Swaps in a nanobody against a GYD domain-containing protein

The target is a bacterial GYD domain-containing protein: MATYIILSKLGPHAFETPDGLKGIATLVREKLRKECPKATWVQSYGCMGSYDVVDIVESDDPQQIEKAVMIIRALGRSTTETLLATPWDEFLKAL

The starting nanobody, numbered sequentially along its chain, is: QVQLVESGGGLVQAGGSLRLSCAASGFLVSDGIMHWYRQAPGKEREWVAAIVSGDDPTHYADSVKGRFTISRDNAKNTVYLQMNSLKPEDTAVYYCNVVLEINPSQQRQYWGQGTQVTVSS

All structures and binding outcomes here are predicted rather than measured.

What do A50→Y, V52→Y and S53→D in CDR2 do alongside E101→D in CDR3? Predicted binding is sharply reduced, with no reliable pose. A50 and V52 lie against target P37, where two tyrosines may not fit. S53's hydrogen bond to target R33 and E101's salt bridge to target R29 are also at stake.

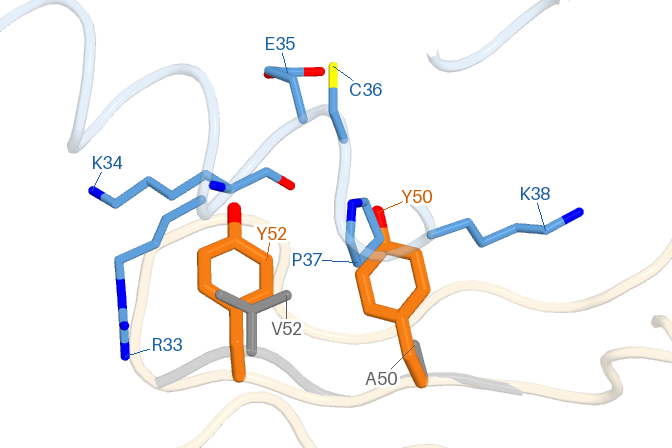
V52→Y and A50→Y overlaid on the earlier pose near target R33 to K38, with old side chains gray, new ones orange and target residues blue. In every panel, a dashed line is a polar contact in that particular model; some don't hold up in repeat predictions, and the text doesn't count them.

How does the starting design take D31→Q in CDR1 with S53→T, E101→P and P104→Y? Predicted binding is greatly reduced, and its placement becomes uncertain. D31 and S53 hydrogen-bond to target R33, while P104 only grazes target R29. Proline cannot keep E101's salt bridge, and moving a proline may reshape CDR3.

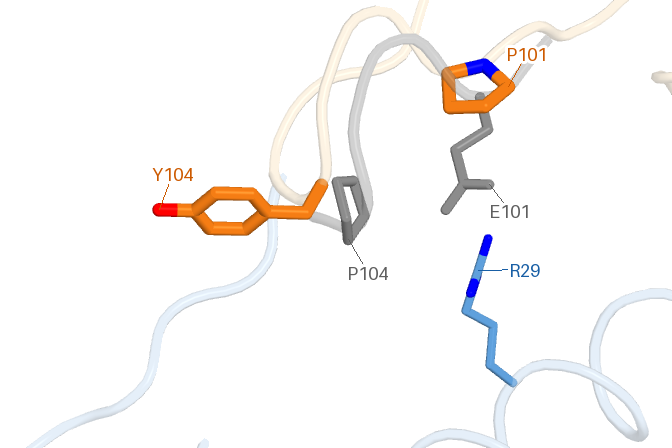
P104→Y and E101→P overlaid on the earlier pose near target R29.

What comes of G54→D in CDR2 with P104→E, S105→A and Q109→R in CDR3? Predicted binding is improved, and all four enter the running best. A105 gives up serine's hydrogen bond to target Q43 but keeps the backbone pairing with target S44 and now rests against it. R109 retains a hydrogen bond to target T40, E104 only brushes target R29, and D54 makes no lasting contact. These contacts do not clearly explain the gain.

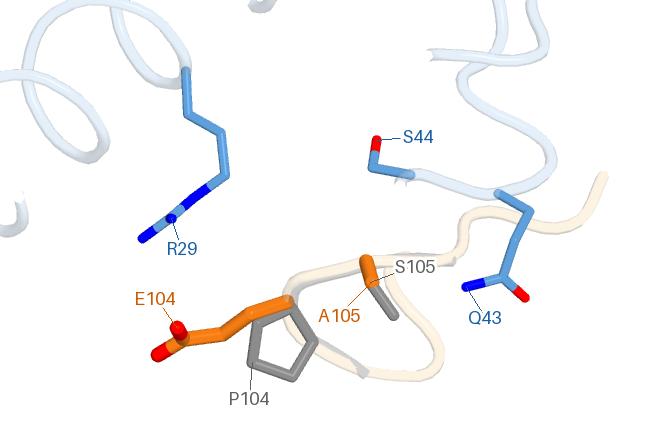
S105→A and P104→E with target R29, Q43 and S44.

What if I33→E in CDR1 accompanies D55→G in CDR2? Predicted binding is much reduced, without a dependable pose. D55 has no stable contact in the running best, whereas I33 lies against target R33 and P37. Losing that nonpolar contact may matter, though glycine could also loosen CDR2.

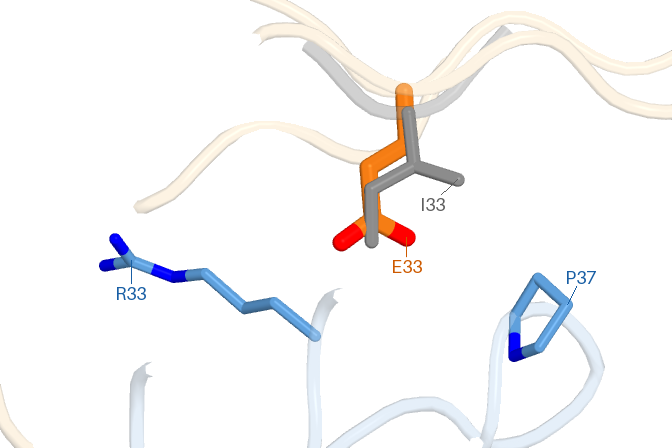
I33→E with target R33 and P37.

How do H35→W in CDR1, S53→T, E101→I and R109→G fare? They leave predicted binding heavily reduced and the complex unresolved. H35 hydrogen-bonds to the backbone of target P37, where tryptophan may be too large, and glycine cannot replace R109's side chain at target T40. S53 and E101 contribute little contact at this stage.

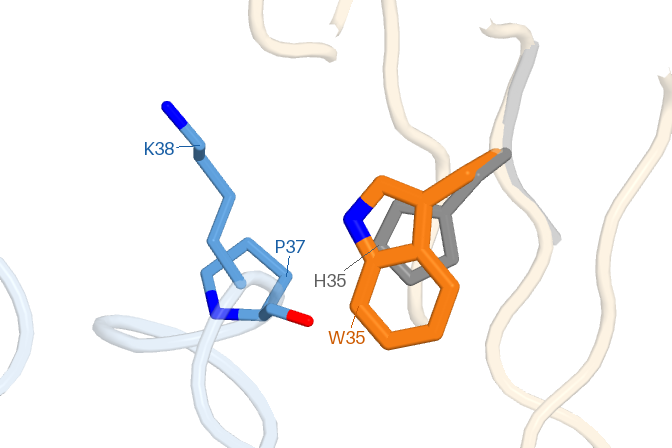
H35→W overlaid on the earlier pose near target P37 and K38.

What about S30→W in CDR1 with E101→K, A105→W and Q106→I? Predicted binding is steeply reduced, with no trustworthy placement. Isoleucine cannot make Q106's hydrogen bond to target Q43, and tryptophan may crowd A105's backbone pairing with target S44. S30 and E101 only skim the target's arginines, which could repel a lysine.

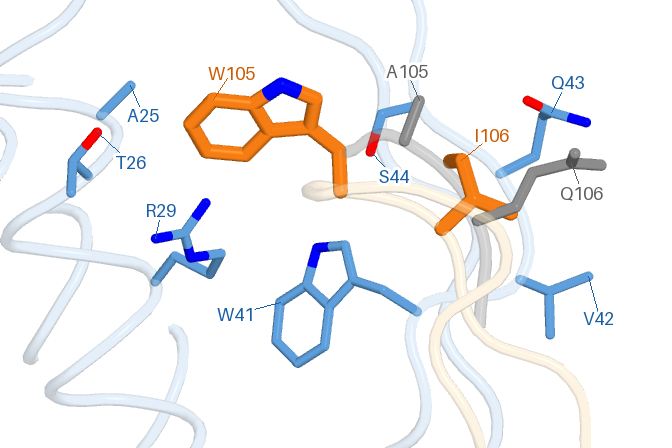
A105→W and Q106→I with target R29 and W41 to S44.

Where do S30→E, I33→D, V52→I and Q106→Y lead? To greatly reduced predicted binding and an uncertain pose. The swaps alter I33 and V52, which both rest on target R33, along with nearby S30 and the hydrogen-bonding partner of target Q43. No single swap can be blamed.

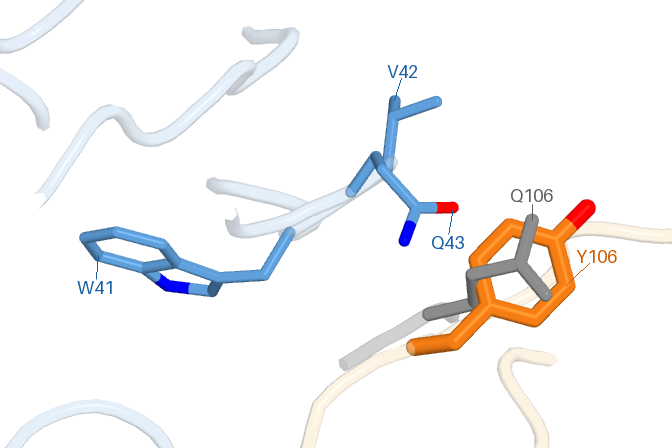
Q106→Y with target W41, V42 and Q43.

What follows from H59→Y in CDR2 and V99→R in CDR3? Predicted binding is improved, and both join the running best. V99 hardly reaches target T40, but R99 lies against it and hydrogen-bonds to the backbone of target C36 and A39. Arginine's long, donor-rich side chain suits such loop carbonyls. Y59 keeps the contact with target P37 and adds a hydrogen bond to target K34's backbone. Elsewhere, E104 forms a salt bridge with target R29, and R108 and R109 bond to the backbone of target V42 and P37, respectively. Either swap may contribute.

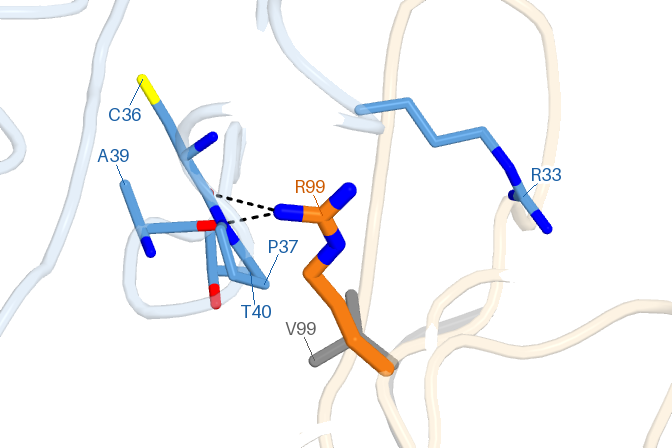
V99→R with target R33, C36, P37, A39 and T40.

What is the effect of G32→L in CDR1 with Y59→S? Predicted binding is strongly reduced, and no pose is convincing. Serine is probably too short for Y59's contacts with target K34 and P37. G32 only grazes target R33, but the loop may need its flexibility.

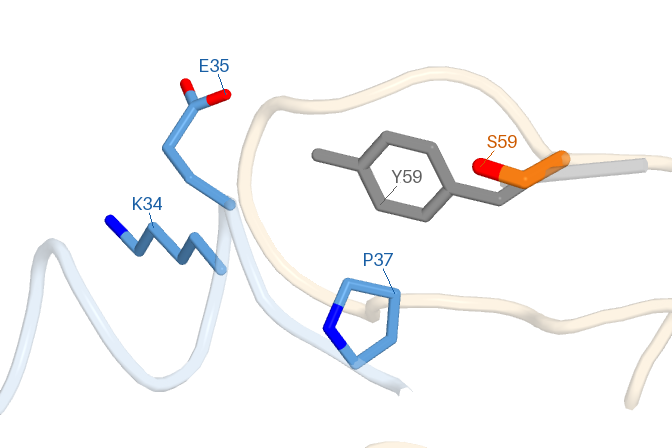
Y59→S with target K34, E35 and P37.

How does the running best respond to I33→D with A50→M? Predicted binding is improved, and both are carried forward. Binder D33 turns a nonpolar contact with target R33 into a salt bridge. Flexible M50 settles against target K34 and P37, where alanine scarcely reached P37. Framework W47 gains contact with P37, and R99 with target R33, although H35 and Y59 lose their hydrogen bonds to the target backbone and Y59 leaves P37. I33→D also appeared in a losing round, so its value may depend on the accompanying residues.

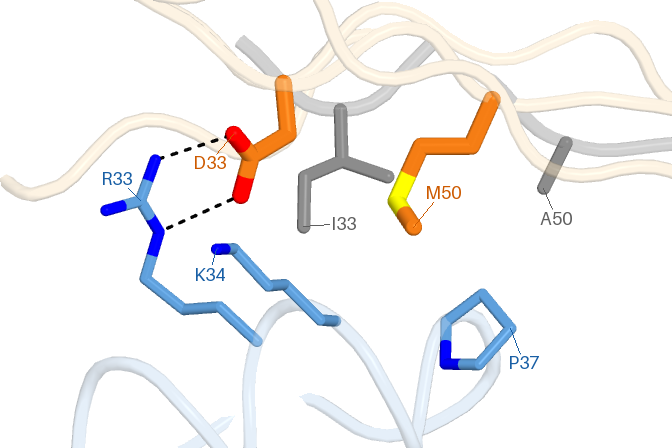
A50→M and I33→D with target R33, K34 and P37.

What happens with D33→L, V52→I, E104→Q and R109→I? Predicted binding is markedly reduced, and the pose is unreliable. Leucine cannot form the salt bridge to target R33, nor isoleucine R109's hydrogen bonds to target P37, A39 and T40. Those losses seem likelier causes than the modest changes at V52, against target K34, and E104, now only brushing target R29.

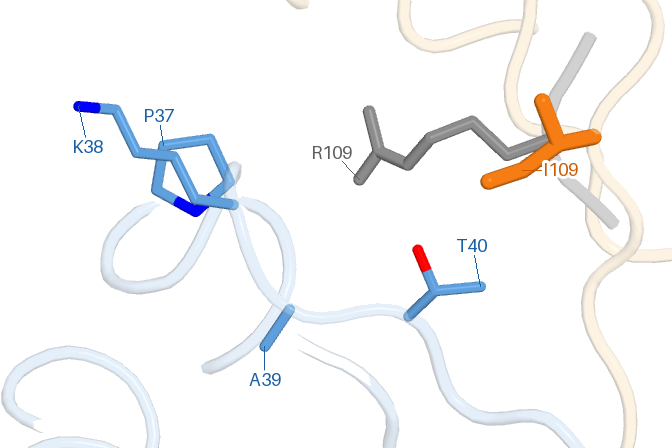
R109→I with target P37 to T40.

How do M50→A, V52→I, Q106→E and R109→D work out? Predicted binding is again much reduced, with no settled placement. Alanine lacks M50's reach to target K34 and P37, and aspartate cannot donate hydrogen bonds to the carbonyls R109 serves. The partners of target Q43 and K34, Q106 and V52, change too, so the cause is unresolved.

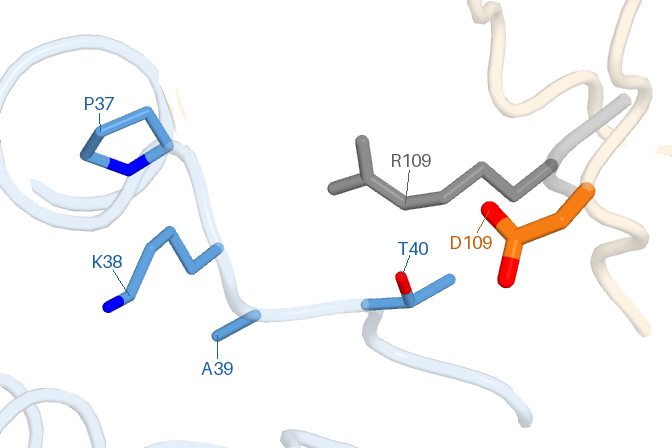
R109→D overlaid on the earlier pose near target P37 to T40.

What do Y59→E and Q106→M bring? Predicted binding is reduced, though less severely. E59 drops tyrosine's contact with target K34, despite its complementary charge. M106 loses the hydrogen bond to target Q43 and only skims target W41 to Q43. A new contact between E104 and target R29 apparently does not compensate.

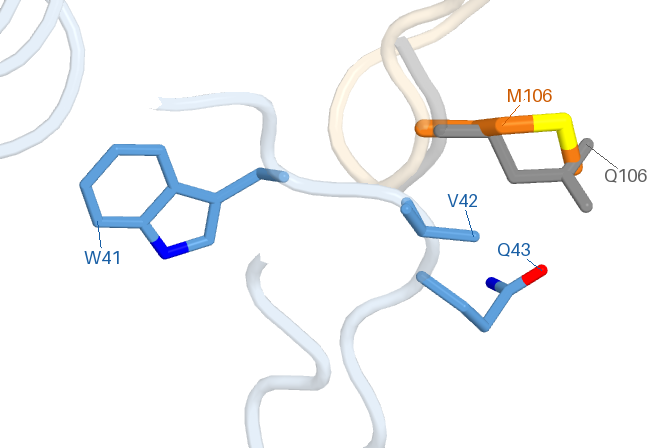
Q106→M with target W41, V42 and Q43.

What results from S53→H with Q107→W in CDR3? Predicted binding is greatly reduced. W107 keeps the backbone pairing with target W41 and spreads over target L32, R33 and T40, but loses glutamine's additional hydrogen bond to W41's backbone. H53 touches target R33 without serine's hydrogen bond, and R109 loses its bond to target A39. Specific hydrogen bonds seem to outweigh broader contact here.

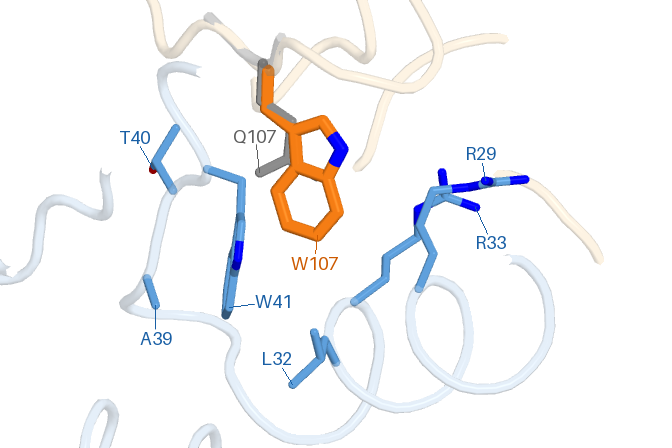
Q107→W with target L32, R33, T40 and W41.

How do D33→Y and R99→I perform? They give sharply reduced predicted binding and no credible pose. Tyrosine lacks the charge to pair with target R33, and isoleucine cannot make R99's hydrogen bonds to the backbone of target R33, C36 and A39. Either loss could be responsible.

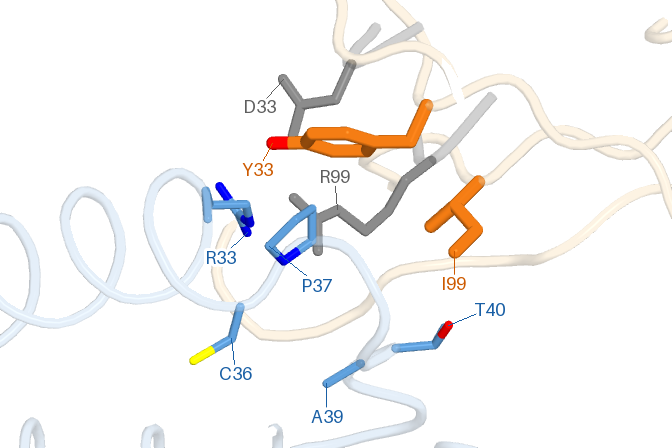
R99→I and D33→Y with target R33, C36, P37 and A39.

What about D33→E, S53→Q, D55→K and R109→P? Predicted binding is heavily reduced, with the placement in doubt. Both longer side chains at 33 and 53 may overshoot target R33, and K55 brings a like charge near target K34, which D55 only grazes. Proline cannot supply R109's hydrogen bonds to target P37, A39 and T40.

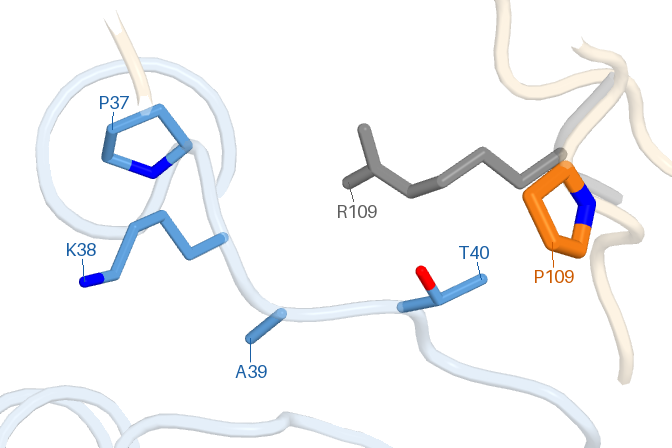
R109→P overlaid on the earlier pose near target P37 to T40.

And what do Y59→L, E101→G, Q106→N and R109→Y do? Predicted binding is far reduced, without a reliable pose. Glycine removes E101's salt bridge, now with target R33, and tyrosine is unlikely to match R109's several hydrogen bonds. The shorter L59 and N106 may fall short of target K34 and Q43.

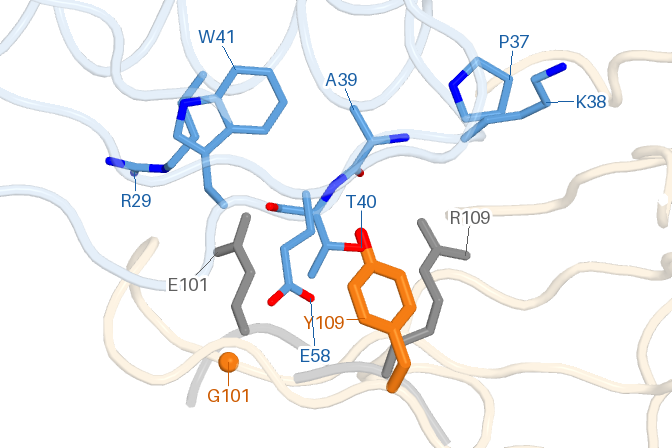
R109→Y and E101→G overlaid on the earlier pose near target R29 and P37 to W41.

The best design overall comes from round ten and carries I33→D, A50→M, G54→D, H59→Y, V99→R, P104→E, S105→A and Q109→R. Its modelled interface is confident, and its predicted binding is greatly improved over the start: QVQLVESGGGLVQAGGSLRLSCAASGFLVSDGDMHWYRQAPGKEREWVAMIVSDDDPTYYADSVKGRFTISRDNAKNTVYLQMNSLKPEDTAVYYCNVRLEINEAQQRRYWGQGTQVTVSS

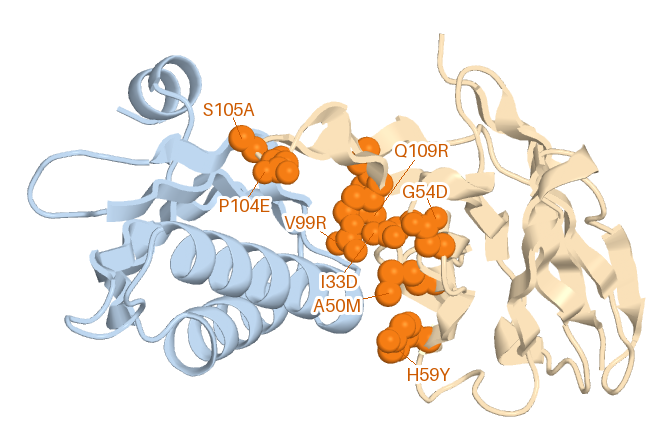
The final complex, with the target pale blue, the binder pale orange and side chains differing from the start as orange spheres.

The predictions favor acidic binder residues, D33 and E101, around target R33, supported by a small hydrogen-bonding S53. Target K34, P37 and K38 suit nonpolar and aromatic surfaces, supplied by H35, W47, M50, V52 and Y59. The target backbone at R33, C36, P37 and A39, together with T40, suits long hydrogen-bond donors, namely R99 and R109. Along the target strand from W41 to S44, the models favor backbone pairing through a small A105 and through Q107, with glutamines at 106 and 107 adding hydrogen bonds.

The predictions argue against removing either arginine or those acidic charges, replacing the glutamines or Y59, and adding bulky rings at 35, 52 or 105. Since every round combines swaps, these preferences are inferences from groups of changes.